# A minibinder against Rv0504c, substitution by substitution

The surface this binder covered on UPF0336 protein Rv0504c, from Mycobacterium tuberculosis, centred on an exposed strand edge. A largely hydrophobic patch of loops lay on one side and a helical face on the other. The 70-residue minibinder paired its own strand with that edge and set helices against both flanks. All structures and binding changes here came from a computational model, and none was measured.

Target sequence: TVPEEAQTLIGKHYRAPDHFLVGREKIREFAVAVKDDHPTHYSEPDAAAAGYPALVAPLTFLAIAGRRVQLEIFTKFNIPINIARVFHRDQKFRFHRPILANDKLYFDTYLDSVIESHGTVLAEIRSEVTDAEGKPVVTSVVTMLGEAAHHEADADATVAAIASI

Starting binder: MTMEELLKELEKEGTAEVPLKYSEIKDPKDKKVYELAIRKTMDREKLTEKEENILLRIMPWYIALRNPNL

Modelled complex:
């Protein structure tokens, strides 16, 4: 039979049908929430001094810009994970440029791998984020880990099992 | 990595990487804090300052969870 790992490596792809419009006030709100006081998040003159024509989003801004897509992929990819007990294990961003106010961000998301072992699921999900001209802005790779959609003894046991993979 | 470092790396190299890696936490106490912070977040329990700071540093999705209207 084909190994389970090979079956799950057949990539699923989801192109979100709409874009995320980056608002200047959303950037400011997010910067406050993550306790980032860098002037380029708050001041157009300071952003301009750094070479950018609009407010610059903080490093982790995709957490809210990609939120809808993150929720949709559980359905679109049919990932066998208990969403109440899932967390990001690792995340990496590769920026080609900063995210700026007024950007329209388009998301192409890929399920690069899913591995199930001992009631635990590890999923690797990649988003290729582009602007309105189709140019790359940021690539995001997240490793999500959690309880399979099965019974679990308790939350602490689940977290410990996740940490052991 | 700071925002200042990201902007400098972009100018110099043309791309910049920001790794947020639980798997590379070397201090086992910090790993335990991170794991506890995740569980407490899912159970809507109050976090200590240390727990909150590690989530802000490593788990960007925590911000979305805490601020659903953001």
């Amino acid at each position: 039979t084909v190994p389970e790992e090979a079956q799950t490596l057949i990539g699923k792809h989801y192109r979100a049908p709409d874009h995320f419009l980056v608002g200047r006030e959303k950037i400011r709100e997010f910067a406050v929430a993550v306790k980032d006081d860098h002037p380029t998040h708050y001041s157009e003159p300071d952003a301009a001094a750094a070479g950018y024509p609009a407010l610059v989003a903080p490093l982790t801004f995709l957490a809210i810009a990609g939120r809808r897509v993150q929720l949709e992929i559980f359905t679109k990819f049919n990932i066998p994970i208990n969403i109440a007990r899932v967390f990001h294990r690792d995340q990496k961003f590769r920026f080609h440029r900063p995210i700026l106010a007024n950007d329209k961000l388009y998301f192409d998301t890929y399920l690069d791998s899913v591995i199930e072992s001992h009631g635990t699921v590890l999923a690797e999900i990649r988003s290729e984020v582009t602007d309105a001209e189709g140019k790359p802005v940021v690539t995001s790779v997240v490793t999500m880990l959690g309880e399979a959609a099965h019974h679990e003894a308790d939350a602490d046991a689940t977290v410990a099992a996740i940490a052991s993979i | 990595m700071t925002m200042e470092e990201l902007l400098k790396e972009l100018e110099k190299e043309g791309t910049a990487e920001v790794p947020l890696k639980y798997s590379e936490i070397k201090d086992p106490k910090d790993k335990k804090v991170y794991e506890l912070a995740i569980r407490k977040t899912m159970d809507r329990e109050k976090l200590t300052e240390k727990e909150e700071n590690i989530l802000l540093r490593i788990m960007p999705w925590y911000i979305a969870l805490r601020n659903p209207n953001l």

Below, target residues are always labelled as such, and all others belong to the binder. Each mutant was built on the best design so far, the incumbent, and compared with it.

## Along the strand edge

T15L+S23K was predicted to bind more loosely than the starting design and was dropped. Leu15 packed against target Arg94 and His96, but lacked the hydroxyl through which threonine could hydrogen-bond to that arginine. Glu17 also lost its salt bridge there. Lys23 reached target Ile165, which perhaps did not make up for the polar losses.

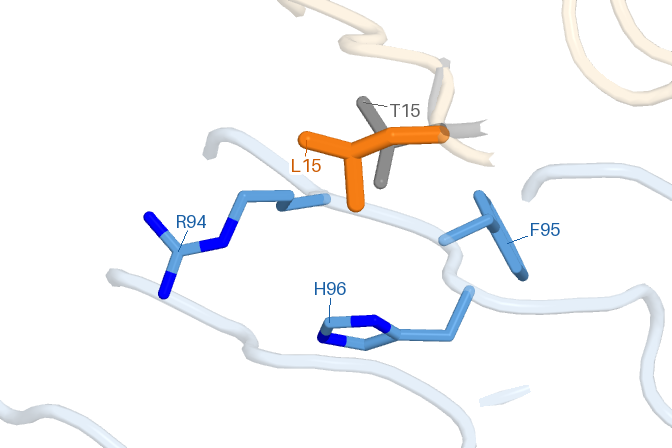
T15L beside target Arg94, Phe95 and His96, with the old side chain gray, the new one orange and target residues blue. Throughout, dashed lines are the polar contacts of just the one model drawn; only those that persist from model to model count as bonds in the text.

For P19I+R44K, the prediction was a gain of affinity, making it the incumbent. Pro19 had only grazed the target strand, whereas Ile19 rested against target Lys92. Isoleucine generally suits a strand better than proline, a plausible explanation. Position 44 had no lasting contact either way, though its contribution was not separated.

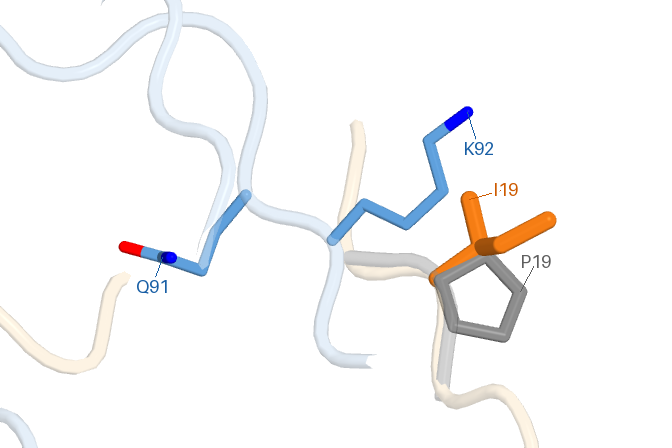
P19I next to target Gln91 and Lys92.

## The loop patch and the centre

In silico, M3H+R39H+P60M left affinity about the same and was not kept. His3 hydrogen-bonded to target Thr40 but gave up methionine's packing against target Pro58 and Leu59. His39 bonded to target Asp156, and the longer Met60 reached target Leu62, Ala63 and Phe93. Gains and losses may have cancelled.

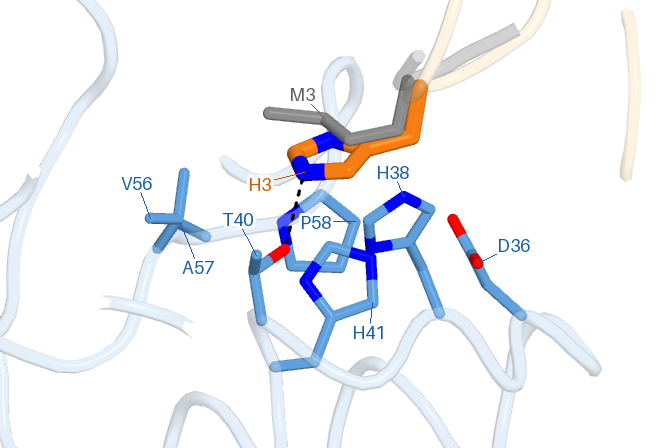
M3H among target His38, Thr40, His41 and Val56.

L10F+A16L+N53D sharply reduced modelled binding and was discarded. Phe10 kept most of leucine's partners except target His96, Leu16 retained the backbone bond to target Phe95, and Asp53 turned a hydrogen bond with target Lys35 into a salt bridge. Glu4 and Leu7 each lost a contact, so added bulk may have shifted the first helix, but the contacts hardly explained so large a drop.

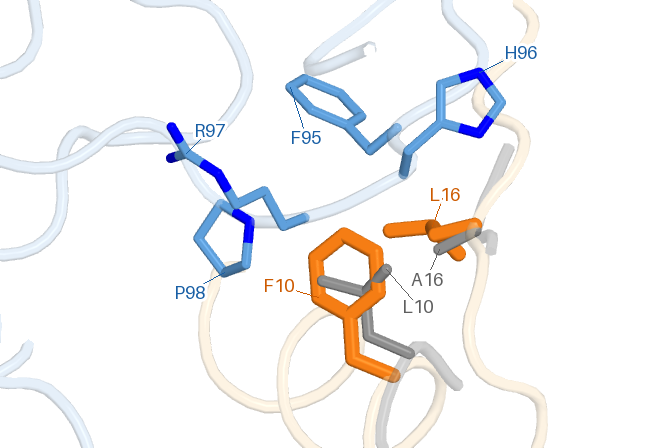
L10F and A16L near target Phe95, His96, Arg97 and Pro98.

Introducing L20S+W61Q left predicted binding intact, and the incumbent stayed. Ser20 preserved the backbone pairing with target Gln91, which needs no large side chain. Gln61 exchanged tryptophan's contact with target His88 for packing against target Thr60 and Ala63, plus a hydrogen bond to target Gln91.

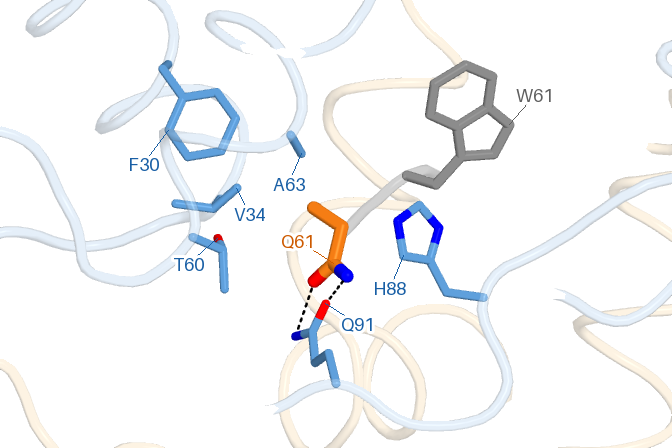
W61Q near target Thr60, Ala63, His88 and Gln91, with the old binder laid onto the new pose.

M3Q+L10D+L20H was computed to bind far more loosely and was rejected. It could not be placed reliably, so its contacts were unknown. Met3 and Leu10 had covered the loop patch, including target Pro58, Leu59 and Pro98, while Leu20 lay against target Gln91. Burying polar groups there, especially a charged aspartate, was probably costly.

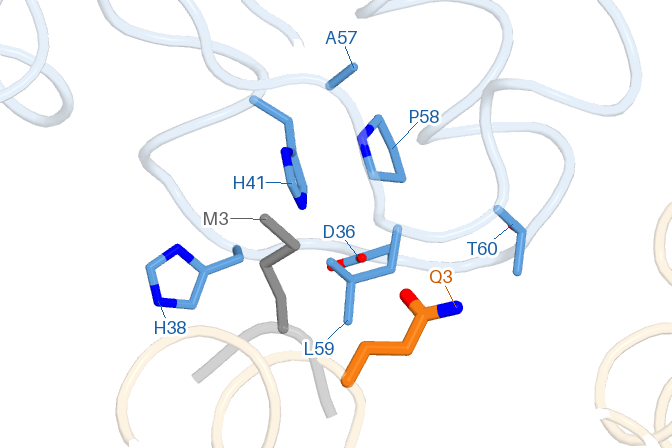
M3Q by target His38, His41, Pro58 and Leu59.

For E35A+P60S, the forecast was a large loss of affinity, so neither was kept. Again, no trustworthy pose emerged. Glu35 had only brushed target Val159 and Ala163, while Pro60 had sat against target Thr60 and Gln91. A small polar serine may have served that spot poorly, although the alanine could also have mattered.

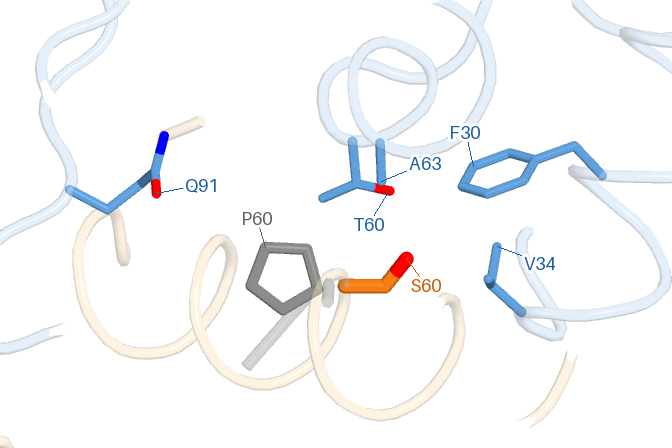
P60S facing target Phe30, Val34, Thr60 and Gln91.

In the model, L6M+L20Y+W61V raised affinity, and all three were carried forward. Tyr20 kept the backbone bond to target Gln91 and added packing against target Thr60 and Phe93, as a broad aromatic ring can. The smaller Val61 retained target His88 and gained target Ala63, while Met6 kept leucine's partners, target Leu59 and Phe95. Shrinking position 61 may have made room for the tyrosine, but no substitution was tested alone.

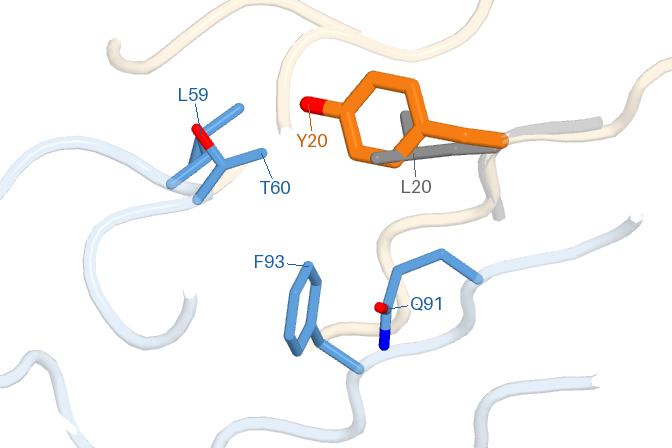
L20Y among target Leu59, Thr60, Gln91 and Phe93.

## The flanks of the interface

L10F+K44R+E52Y did essentially nothing to computed binding and was set aside. Phe10 added target Phe95 to leucine's contacts, Tyr52 hydrogen-bonded to the backbone of target Ala33, and Arg44 lost the hold that lysine had by then acquired on target Ser164. Phenylalanine thus seemed tolerable at position 10, shifting suspicion for the earlier drop toward A16L or N53D.

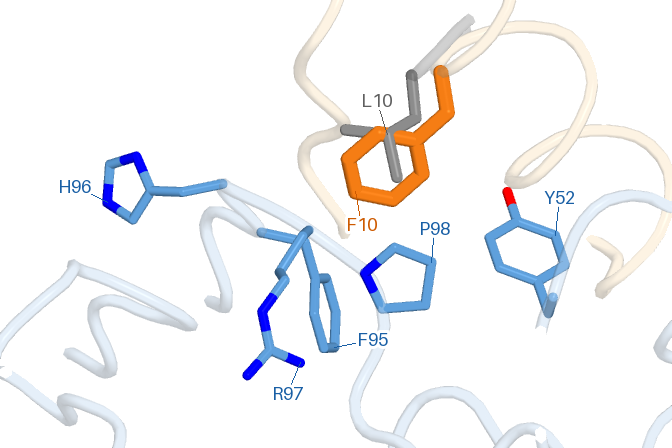
L10F against target Phe95, His96, Arg97 and Pro98.

Introducing L7F+P68S lowered predicted binding, so the incumbent remained. Phe7 kept target Tyr52 but traded target Pro98 for target Thr40 and Val56. Met3 lost target Val56 and Pro58, suggesting that the ring crowded its neighbour. Ser68 also lacked proline's backbone hydrogen bond to target Arg67, another possible cause.

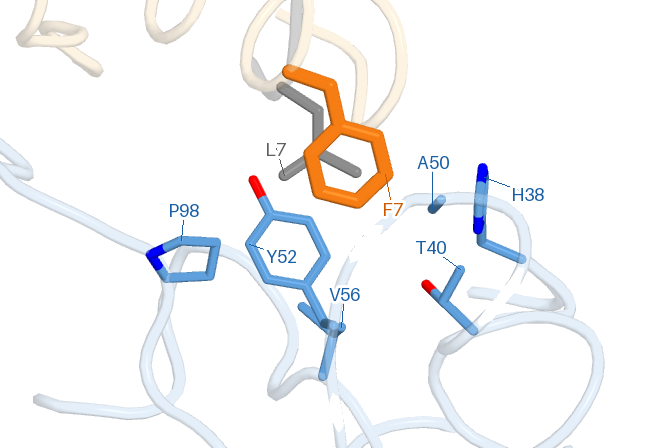
L7F near target Thr40, Tyr52, Val56 and Pro98.

E4Q+M42Y was modelled as on par with the incumbent and was not adopted. Gln4 still hydrogen-bonded to target His38, so that bond apparently needed no charge. Met42 had touched only target Phe87, whereas Tyr42 spread further and bonded to the backbone of target Arg85, Val86 and Phe87. Exposed hydrogen bonds often merely replace bonds to water, which might explain the tie.

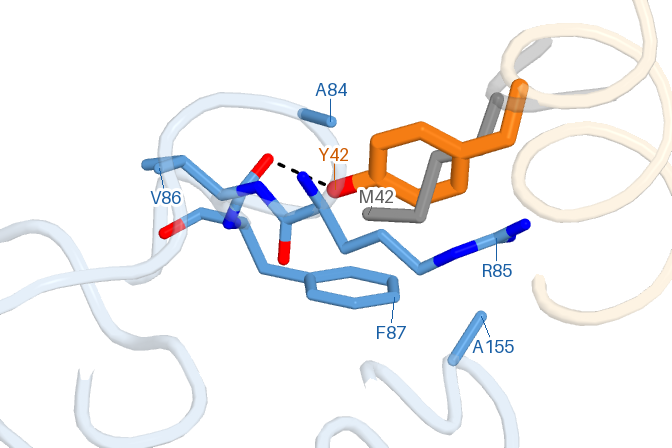
M42Y beside target Ala84, Arg85, Val86, Phe87 and Ala155.

## The paired strand and its surroundings

For V18Y+Y22F+E52W, the expected result was a steep loss of affinity, and it was discarded. Val18 had nestled among target Leu59, Phe93 and Phe95. Tyr18 kept only target Phe93, suggesting that it was too large. Phe22 lost the backbone pairing with target Arg89 and lay against the target's C-terminal end, while Trp52 packed against target Lys35. Disturbed strand pairing may have compounded the poorer fit.

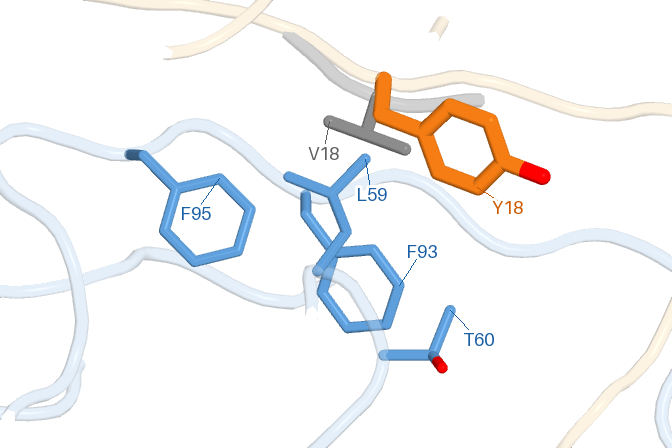
V18Y among target Leu59, Thr60, Phe93 and Phe95.

In silico, I38V+K46P+N69D increased affinity and became the incumbent. The direct contacts explained little: Val38 touched target Phe87 as isoleucine had, position 46 still had no stable partner, and Asp69 only skimmed target Lys26 and Arg67. Elsewhere, Asp43 gained a salt bridge to target Arg85, and Asn67 a backbone hydrogen bond to target Arg67. A loop stiffened by proline, or a negative charge near basic residues, might have helped.

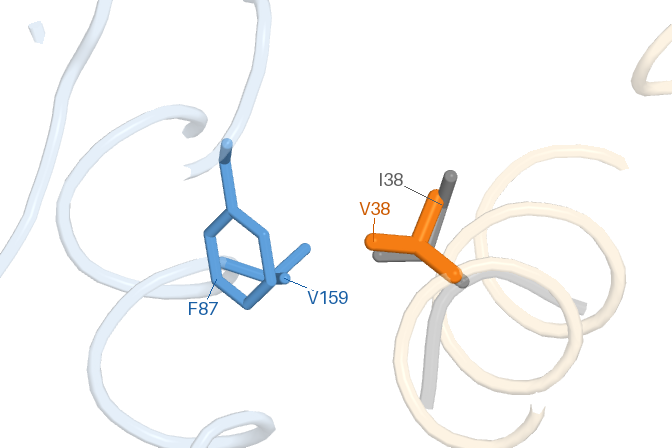
I38V near target Phe87 and Val159.

A16L+Y62I greatly reduced modelled binding and was rejected. Leu16 kept its backbone bond and reached target Leu59, but Met3, Met6 and Leu7 each lost a contact. Ile62 gave up tyrosine's packing and hydrogen bond with target His88. Both mutants containing A16L fell steeply and shed first-helix contacts, which suggested crowding, although neither isolated it.

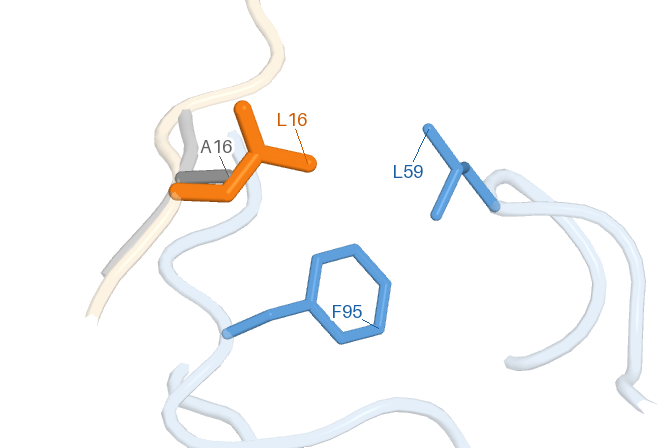
A16L beside target Leu59 and Phe95.

## The whole interface

The best design carried L6M+P19I+L20Y+I38V+R44K+K46P+W61V+N69D. It was predicted to bind far better than the start, with a confidently modelled interface.

Final binder: MTMEEMLKELEKEGTAEVIYKYSEIKDPKDKKVYELAVRKTMDKEPLTEKEENILLRIMPVYIALRNPDL

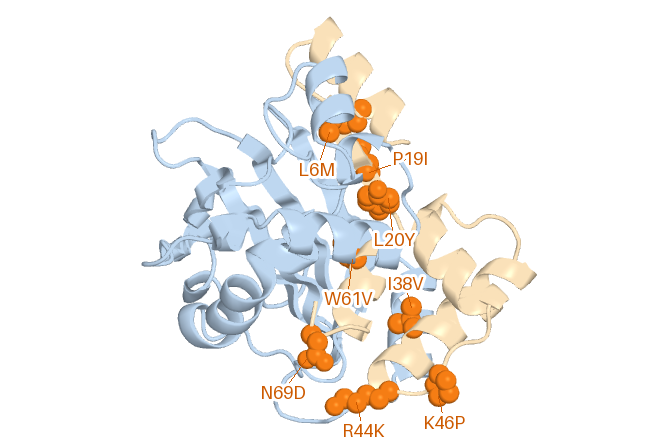
The final complex, with the target pale blue, the binder pale orange and side chains that differ from the start as orange spheres.

The predictions favored a binder whose backbone at positions 16, 18, 20 and 22 paired with target Phe95, Phe93, Gln91 and Arg89. The preferred strand had a small Ala16, a compact Val18, a branched Ile19 and an aromatic Tyr20, with Glu17 bridging to target Arg94. Hydrophobic residues at 3, 6, 7 and 10 covered the loop patch. Across the strand, the favored design used nonpolar residues at 60 and 61, Tyr62 against target His88, and backbone bonds from its tail to target Arg67.

Since substitutions always came in groups, the warnings remained inferences: avoid bulk at 7, 16 and 18, polar replacements at 3 and 10 together, serine at 60, and loss of the tyrosines at 22 and 62. Extra contacts at the rim did not by themselves ensure better predicted binding.